Minibinder against a Nudix hydrolase domain: design notes

The target is a Nudix hydrolase domain-containing protein from a Planctomycetota bacterium. Nudix hydrolases typically cleave nucleoside diphosphates linked to some other group. The binder is an 89-residue helical minibinder.

Target sequence: MPLHRRGSEVETMVLHHKVRVFVFRYEEQQPHFLLLRHQPRLESRLGPVHGTVGMGEQLQEAVLREVTEETGLQHPSHLIDLEHFERLCFGDEGVVEWEFGYQTLGHGSVIVPGPQVAETIWANFDRAFRSLEFSQDREALIRLQMRLRA
Starting design: MSREERLIRLLRELRRFLRKVFPGNPRKRRFSRSGIRSLQRMVRSGRDSAESIARKLRFMLYYLSDYMTRREERALQRIIRKIIRVARE

Predicted complex (target, then binder):
């Protein structure tokens, strides 16, 4: 049943779902975070794993698929739902971006960059925080760090 | 010319470009018009930030990129980079 024929922008809003995933591992008892530089479409900046949630796909399924596609990693030791999302709208379309932490074990953390990934680095919290372009990503990293220290 | 005036002018340029790319696609034209006019209102009211503009234009680019040629996409990227540069001033 179409809901988009009423002439109101609210009445025709279509929402896409995405995940943003901070992959991390412990090195000498401190968390280190994986930052990725994707192939540039606009600006080439470091950020987390991200991607679209497929039709019929659960959020956790999308997290696992996207991490594997971008990094080659499988079998997280811990998957953390940060219980937070950000919404962004443009015209009659929008996106909801869900935030997760993804723990990998140090000995299993060999990164095999996917075709959309130009570069990866492991960074401690301070470097990761300063390297992230958007405040949304910096705030998400804080949320993850708080969960890891709890 | 003020930051506001430059942004409004560039957003108008963006809209003209997209009309040429999608002459017979009412969904893409509506999407583009509505989104760009909303950005112009945000700028005129002083509610914009460089980050908010960049995020919305990046979303627009990713949404439209599957429906345009590489040549058109590169031209779109050039316009978007100009807008983001001005937004950061």
């Amino acid at each position: 049943m179409p809901l988009h024929r009423r002439g109101s922008e609210v009445e025709t809003m279509v929402l896409h779902h995405k995940v943003r995933v901070f992959v991390f591992r412990y090195e000498e008892q401190q968390p280190h975070f994986l930052l990725l530089r994707h192939q540039p479409r606009l600006e080439s900046r470091l950020g987390p794993v991200h991607g679209t949630v497929g039709m019929g796909e659960q959020l956790q399924e999308a997290v696992l698929r996207e991490v594997t596609e971008e990094t080659g990693l499988q079998h997280p030791s811990h998957l953390i739902d940060l219980e937070h999302f950000e919404r962004l709208c443009f015209g009659d379309e929008g996106v909801v971006e869900w935030e997760f932490g993804y723990q990998t074990l140090g000995h299993g953390s060999v990164i095999v960059p996917g075709p959309q990934v130009a570069e990866t680095i492991w960074a401690n919290f301070d470097r990761a925080f300063r390297s992230l372009e958007f405040s949304q990503d910096r705030e998400a990293l804080i949320r993850l760090q708080m969960r890891l220290r709890a | 010319m003020s930051r506001e005036e430059r942004l409004i002018r560039l957003l108008r340029e963006l809209r003209r470009f997209l009309r040429k790319v999608f002459p017979g696609n009412p969904r893409k034209r509506r999407f583009s018009r509505s989104g760009i006019r909303s950005l112009q209102r945000m700028v005129r009211s002083g509610r914009d930030s460089a980050e908010s503009i960049a995020r919305k234009l990046r979303f627009m680019l990713y949404y439209l990129s599957d429906y345009m040629t590489r040549r058109e996409e590169r031209a779109l990227q050039r316009i978007i980079r100009k807008i983001i540069r001005v937004a950061r001033e």

The starting design was modelled with three helices against the target. Helix 2 lay over the strand residues Phe90 and Glu93 and the neighbouring Asp92, with Phe31 and Leu39 packed there and Arg30 in a salt bridge with Asp92. Helix 3 ran through the centre: Glu51 hydrogen-bonded to the target's Ser135, Arg55 paired with its Glu97, Lys56 reached the backbone of its Cys89, and Phe59 and Met60 packed on its Phe90. The end of helix 3 and helix 4 covered the target's loop from Arg41 to Glu43, using Leu61, Glu73, Gln77, Ile80, Arg81, Ile84 and Arg88.

Each mutant below was built on the working design, which was replaced only when a mutant was predicted to bind more tightly. The structures and the outcomes are all computed, and no experiment has checked any of them.

The first mutant carried R55V, in the middle of helix 3. It was predicted to bind far more weakly, so the starting design remained the working design. Arg55 had paired with the target's Glu97, hydrogen-bonded to its Gln136 and packed on its Leu88 and Phe134. Val55 kept only the packing. The likely reason is that valine has no charge to offer Glu97.

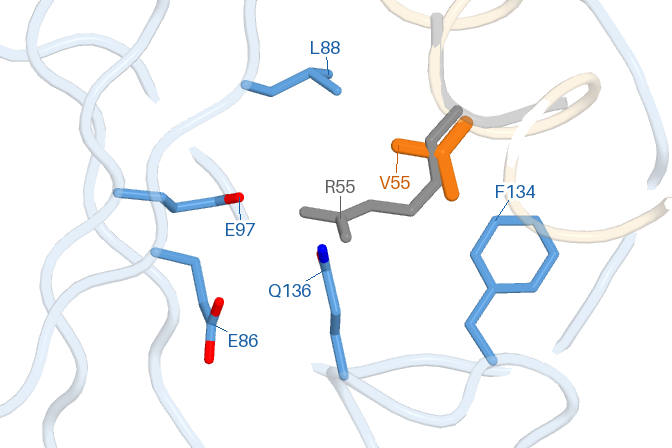
Close-up of R55V, with the old side chain in gray, the new one in orange and the target's Glu86, Leu88, Glu97, Phe134 and Gln136 in blue. These views use one predicted model apiece and draw its polar contacts as dashes; only those that persist from model to model count as bonds in the text.

Next came L61Q, towards the end of helix 3, and the mutant was predicted to bind more weakly. It was not carried forward. Leu61 had packed on the target's Arg41 and Leu42. Gln61 held no lasting contact, and the whole binder was modelled in a different pose. Glutamine is polar and probably a poorer partner for Leu42, though the shift in pose makes the comparison loose.

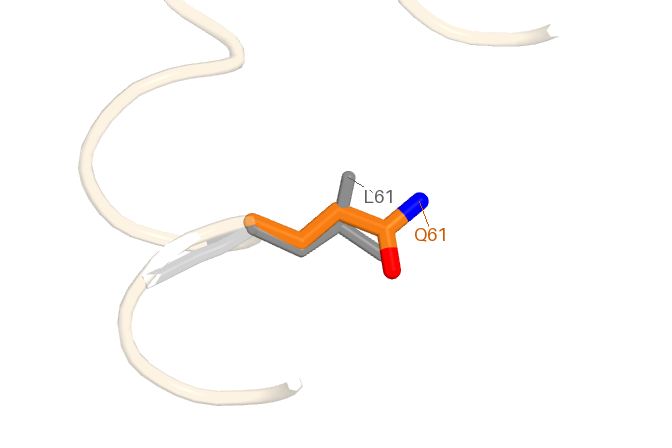
Close-up of L61Q, with the old binder laid onto the new pose and no target residue close enough to be drawn.

S38Q/M60F/L61H changed one residue on helix 2 and two on helix 3. Together they were predicted to bind far more weakly, and the working design stood. Gln38 gained packing on the target's Phe90, where Ser38 had made no steady contact, and Phe60 packed on Phe90 as Met60 had. His61 moved from the Arg41 and Leu42 area to the target's Phe134. The pose had changed again, so the loss cannot be pinned on any one of the three.

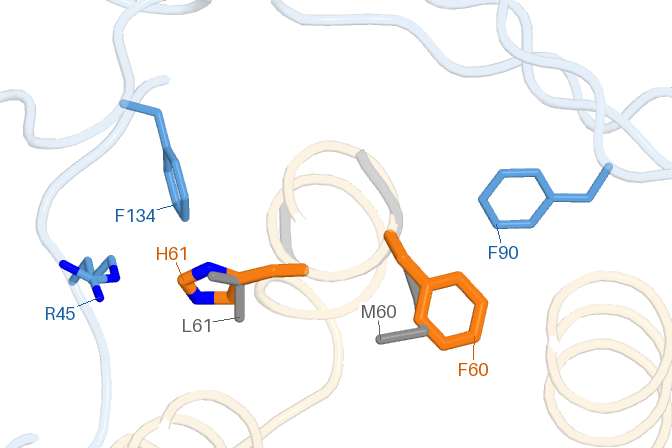
Close-up of L61H and M60F, with the old binder laid onto the new pose and the target's Arg45, Phe90 and Phe134 drawn.

With K56V, on helix 3, the mutant was predicted to bind far more weakly and was dropped. Lys56 had packed on the target's Leu88 and hydrogen-bonded to the backbone of its Cys89. The model gave no reliable placement for the mutant, so its new contacts cannot be read. Valine cannot make that side-chain hydrogen bond, which may be part of the cost.

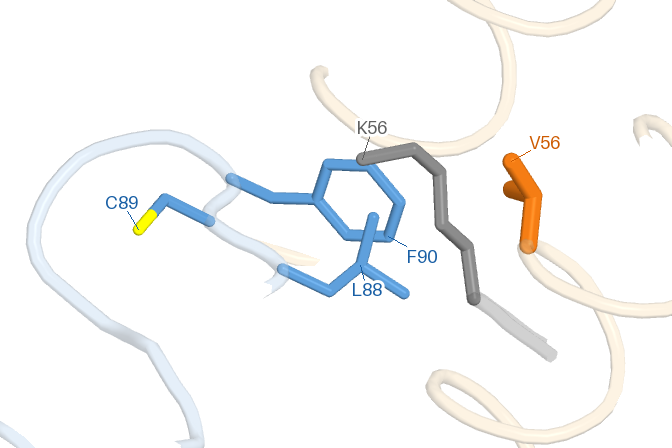
Close-up of K56V, with the target's Leu88, Cys89 and Phe90 drawn.

R30E reversed a charge on helix 2. The prediction was far weaker binding, and the working design stayed as it was. Arg30 had formed a salt bridge with the target's Asp92. Glu30 would set a negative charge near another one, and repulsion is a plausible reason for the loss, although the mutant's own pose was too uncertain to show it.

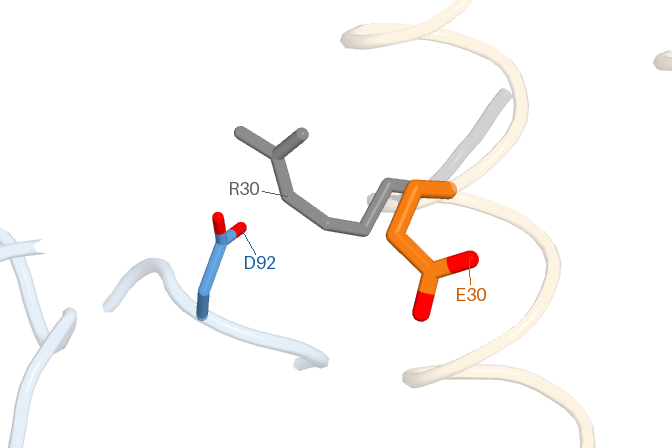
Close-up of R30E, with the mutant laid onto the earlier design's pose and the target's Asp92 drawn.

M60G removed a whole side chain from helix 3, and this mutant too was predicted to bind far more weakly. It was set aside. Met60 had packed on the target's Phe90. Glycine has nothing to put against that ring, which probably explains much of the loss. No dependable pose was available to confirm it.

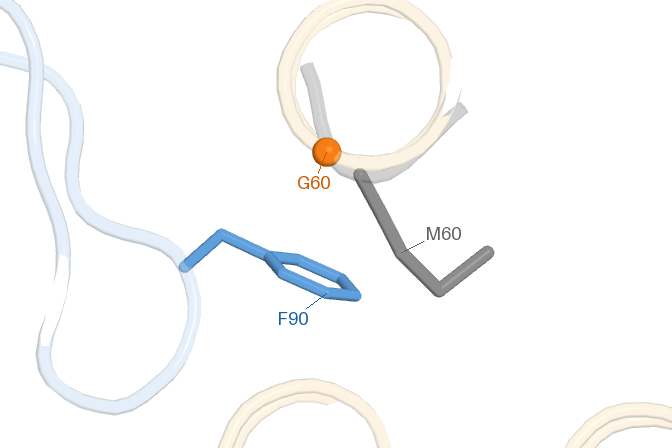
Close-up of M60G, with the target's Phe90 drawn.

F31K/S32A/Y62E combined two changes on helix 2 with one on helix 3. The mutant was predicted to bind more tightly and became the working design. Phe31 had packed on the target's Phe90 and Glu93, whereas Lys31 formed salt bridges with Asp92 and Glu93. Tyr62 had packed on the target's Arg41, whereas Glu62 paired with its Lys18. Ala32 only grazed Phe90. Ile36 gained packing on Phe90, while Leu39 lost its own and Ser65 lost a hydrogen bond to Arg41. The new pairs of opposite charge may have helped, but the three changes were not separated.

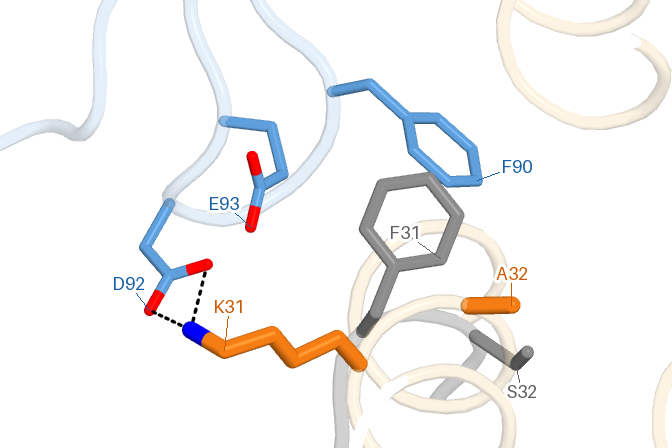
Close-up of F31K and S32A, with the target's Phe90, Asp92 and Glu93 drawn.

K31L/R58Q/E62A replaced three charged side chains in the new working design. The mutant was predicted to bind far more weakly and was not kept. Leu31 packed on the target's Phe90, Gly91 and Glu93 but gave up the salt bridges with Asp92 and Glu93. Gln58 kept packing on Leu42 but lost Arg58's salt bridge with Glu133 and its packing on Phe134. Ala62 lost the pairing with Lys18. Losing three sets of charge pairs at once is a reasonable explanation, with no way to divide the blame.

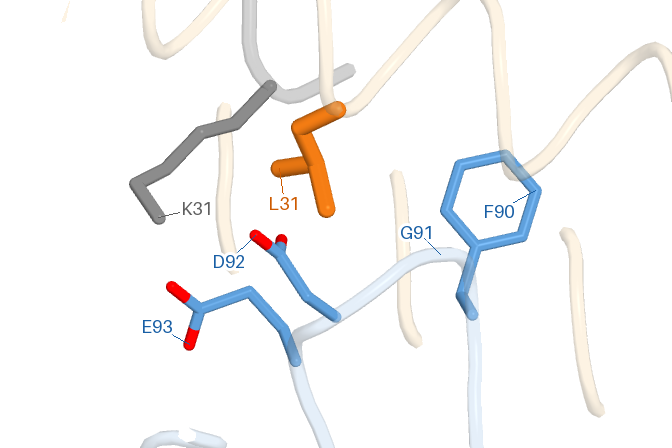
Close-up of K31L, with the target's Phe90, Gly91, Asp92 and Glu93 drawn.

E62K tested position 62 by itself. It was predicted to bind far more weakly, leaving the working design in place. Glu62 had been paired with the target's Lys18. A lysine there would bring two positive charges near each other, so repulsion is the likely reason, though the model did not place this mutant with any certainty.

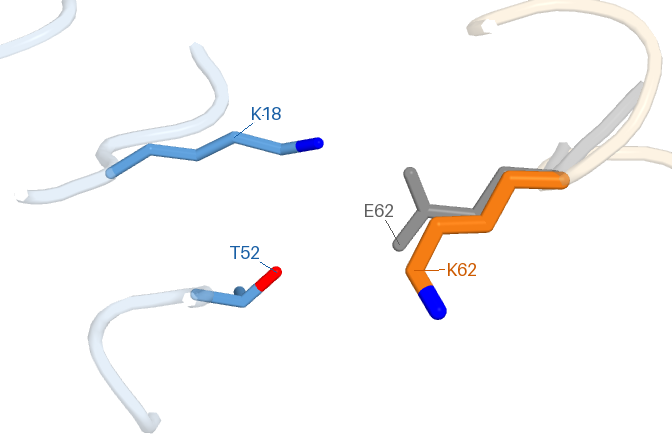
Close-up of E62K, with the mutant laid onto the earlier design's pose and the target's Lys18 and Thr52 drawn.

On helix 4, E73A was predicted to bind far more weakly, and the change was abandoned. Glu73 had formed a salt bridge with the target's Arg41. Alanine cannot replace that charge, which may account for the loss. The mutant's contacts could not be read with confidence.

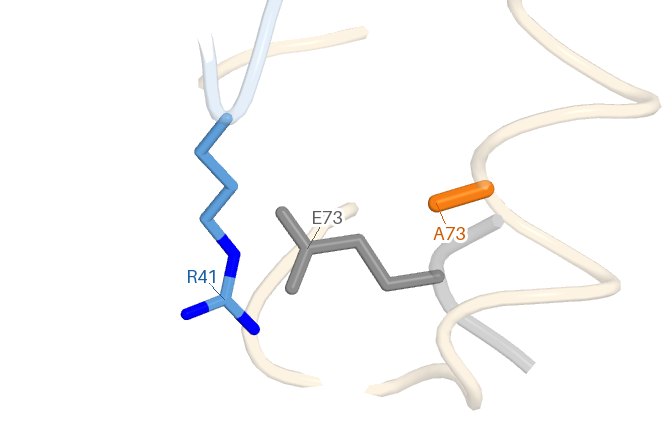
Close-up of E73A, with the target's Arg41 drawn.

K31A/S52T/Y63L changed one residue on helix 2 and two on helix 3. The mutant was predicted to bind about as tightly as the working design, which was therefore kept. Ala31 lost the salt bridges and only brushed the target's Gly91 and Asp92, but the binder's Lys28 now paired with Glu93. Thr52 lost a marginal contact with Leu88. Leu63 gave up Tyr63's hydrogen bond to Glu93 and packed on His16 and Glu93. Lys28 may have made up for some of the lost charge pairing.

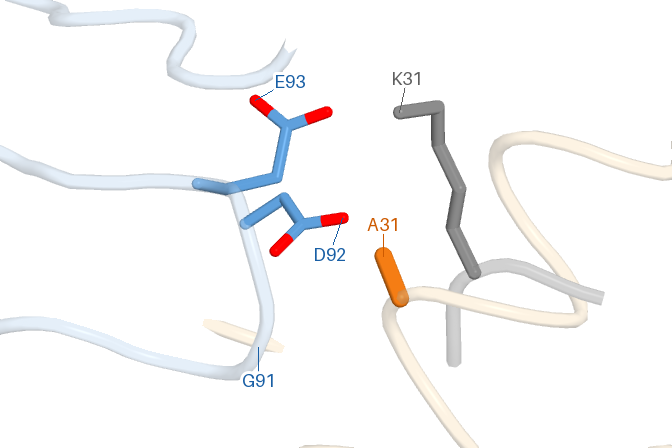
Close-up of K31A, with the target's Gly91, Asp92 and Glu93 drawn.

M60L was a conservative swap on helix 3, and its predicted binding was essentially unchanged. The working design kept its methionine. Both side chains packed on the target's Phe90, and both are hydrophobic and of similar size, which fits the flat result.

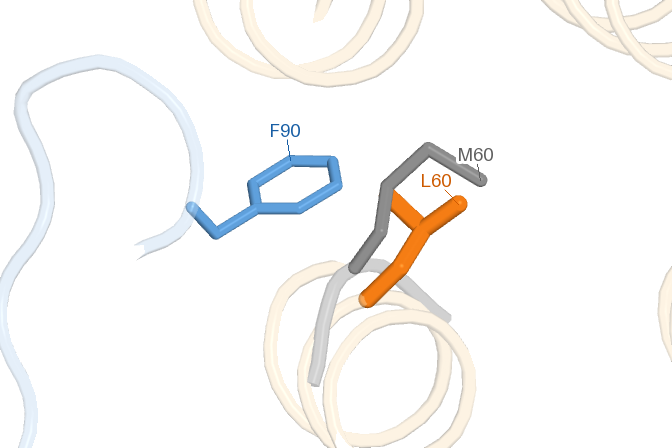
Close-up of M60L, with the target's Phe90 drawn.

G35M put a large side chain on helix 2 where there had been none. The mutant was predicted to bind far more weakly and went no further. Gly35 had sat lightly against the target's Phe90 and Gly91. Met35 packed on Phe90 and Glu93, but Lys31 lost its pairing with Asp92, Ile36 came off Phe90 and Arg55 came off Leu88. The added bulk probably disturbed a close fit.

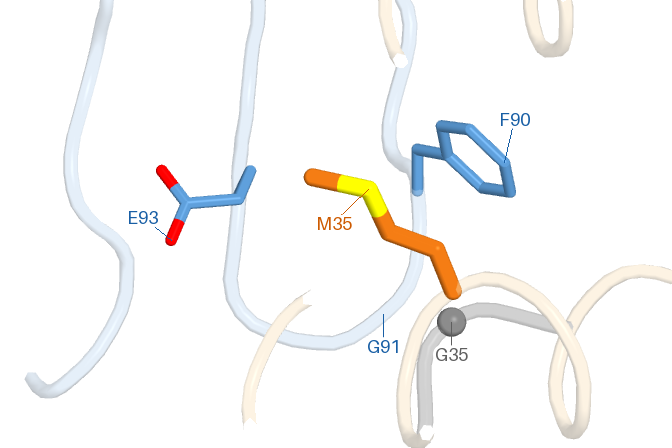
Close-up of G35M, with the target's Phe90, Gly91 and Glu93 drawn.

I84H, on helix 4, was predicted to bind more weakly, and isoleucine was retained. His84 touched the target's Leu42 and Glu43 as lightly as Ile84 had. The differences lay elsewhere: Arg58 lost its salt bridge with Glu133 and came near the binder's own Arg20, and Arg81 lost its hydrogen bond to the backbone of Leu42. Why this change should disturb those residues is not clear from the contacts.

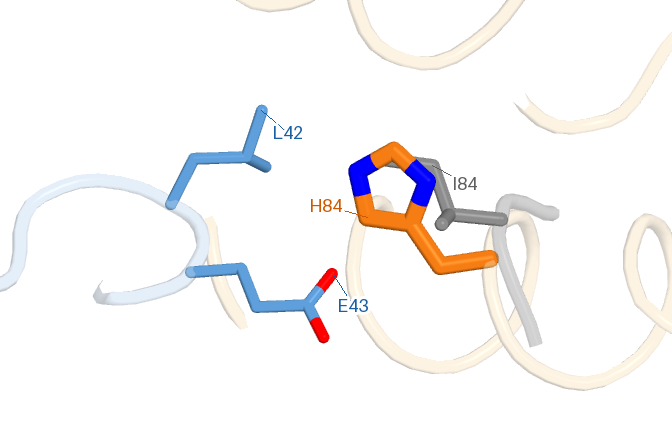
Close-up of I84H, with the target's Leu42 and Glu43 drawn.

R88L, near the end of helix 4, was predicted to bind far more weakly, so the arginine stayed. Arg88 had formed a salt bridge with the target's Glu43, despite lying near the like-charged Arg45. Leucine cannot pair with Glu43, and that is the simplest explanation. The mutant's pose was not reliable enough to add more.

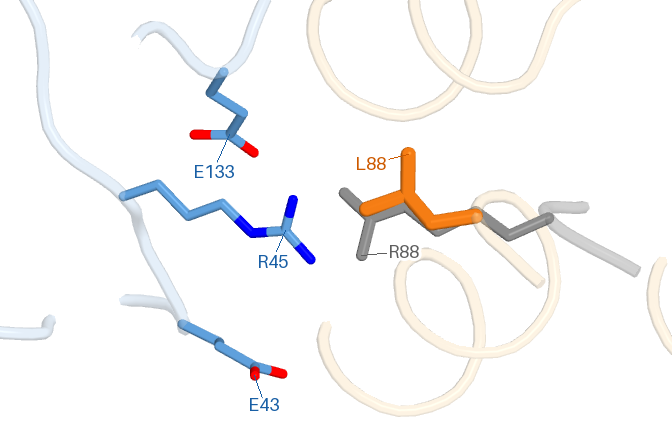
Close-up of R88L, with the target's Glu43, Arg45 and Glu133 drawn.

L61H returned to position 61, this time as a single change. The mutant was predicted to bind more tightly and became the working design. Leu61 had packed on the target's Arg41 and Leu42; His61 packed on Pro40 and Leu42. Arg58 gained hydrogen bonds to the backbone of Leu42 and Glu43 and packing on Ser44, but came off Phe134. Glu73 and Gln77 lost their contacts with Arg41. Histidine's ring can still pack while being more polar than leucine, and the new Arg58 contacts may have outweighed the losses.

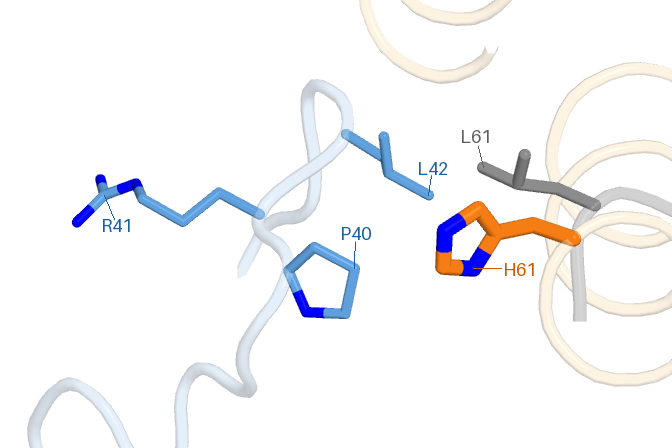
Close-up of L61H, with the target's Pro40, Arg41 and Leu42 drawn.

This last mutant was the best design overall, predicted to bind far more tightly than the starting design. It differs from it by F31K, S32A, L61H and Y62E.

Final design: MSREERLIRLLRELRRFLRKVFPGNPRKRRKARSGIRSLQRMVRSGRDSAESIARKLRFMHEYLSDYMTRREERALQRIIRKIIRVARE

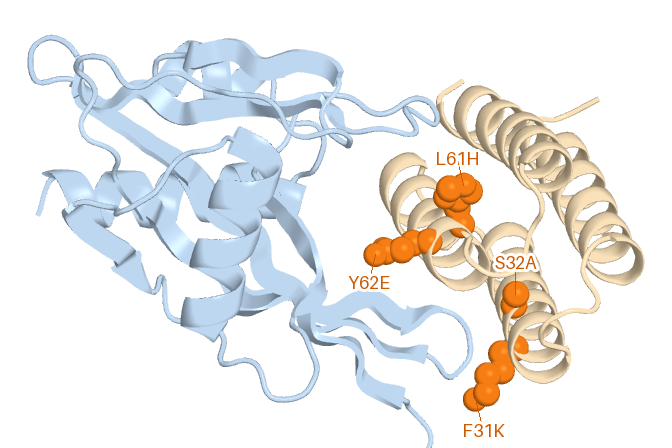
The whole final complex, with the target in pale blue, the binder in pale orange and the side chains that differ from the starting design as orange spheres.

The predictions favor a binder that matches this target's charges around a small hydrophobic core. At the core, position 60 needs a hydrophobic side chain against the target's Phe90: methionine and leucine were equivalent, and glycine was costly. Position 35, beside it, is best left as glycine.

Around that core, Arg55 suits Glu97 and Gln136, Lys56 suits Leu88 and the backbone of Cys89, and Arg88 suits Glu43 and Glu133. Each lost heavily when replaced by a plain hydrophobic residue. Position 62 favors glutamate facing Lys18, and lysine there should be avoided. Negative charge near Asp92 also looks unwise, judging by R30E. Lysine at 31 suits Asp92 and Glu93, but it was only tested alongside other changes, and alanine was tolerated in one such combination.

At the loop from Pro40 to Ser44, histidine at 61 was favored in the final setting, whereas glutamine was not, and histidine did poorly in an earlier combination. Ile84 is better kept than changed to histidine. Glu73 is also worth keeping, although its salt bridge with Arg41 is absent from the final model, so its role remains uncertain.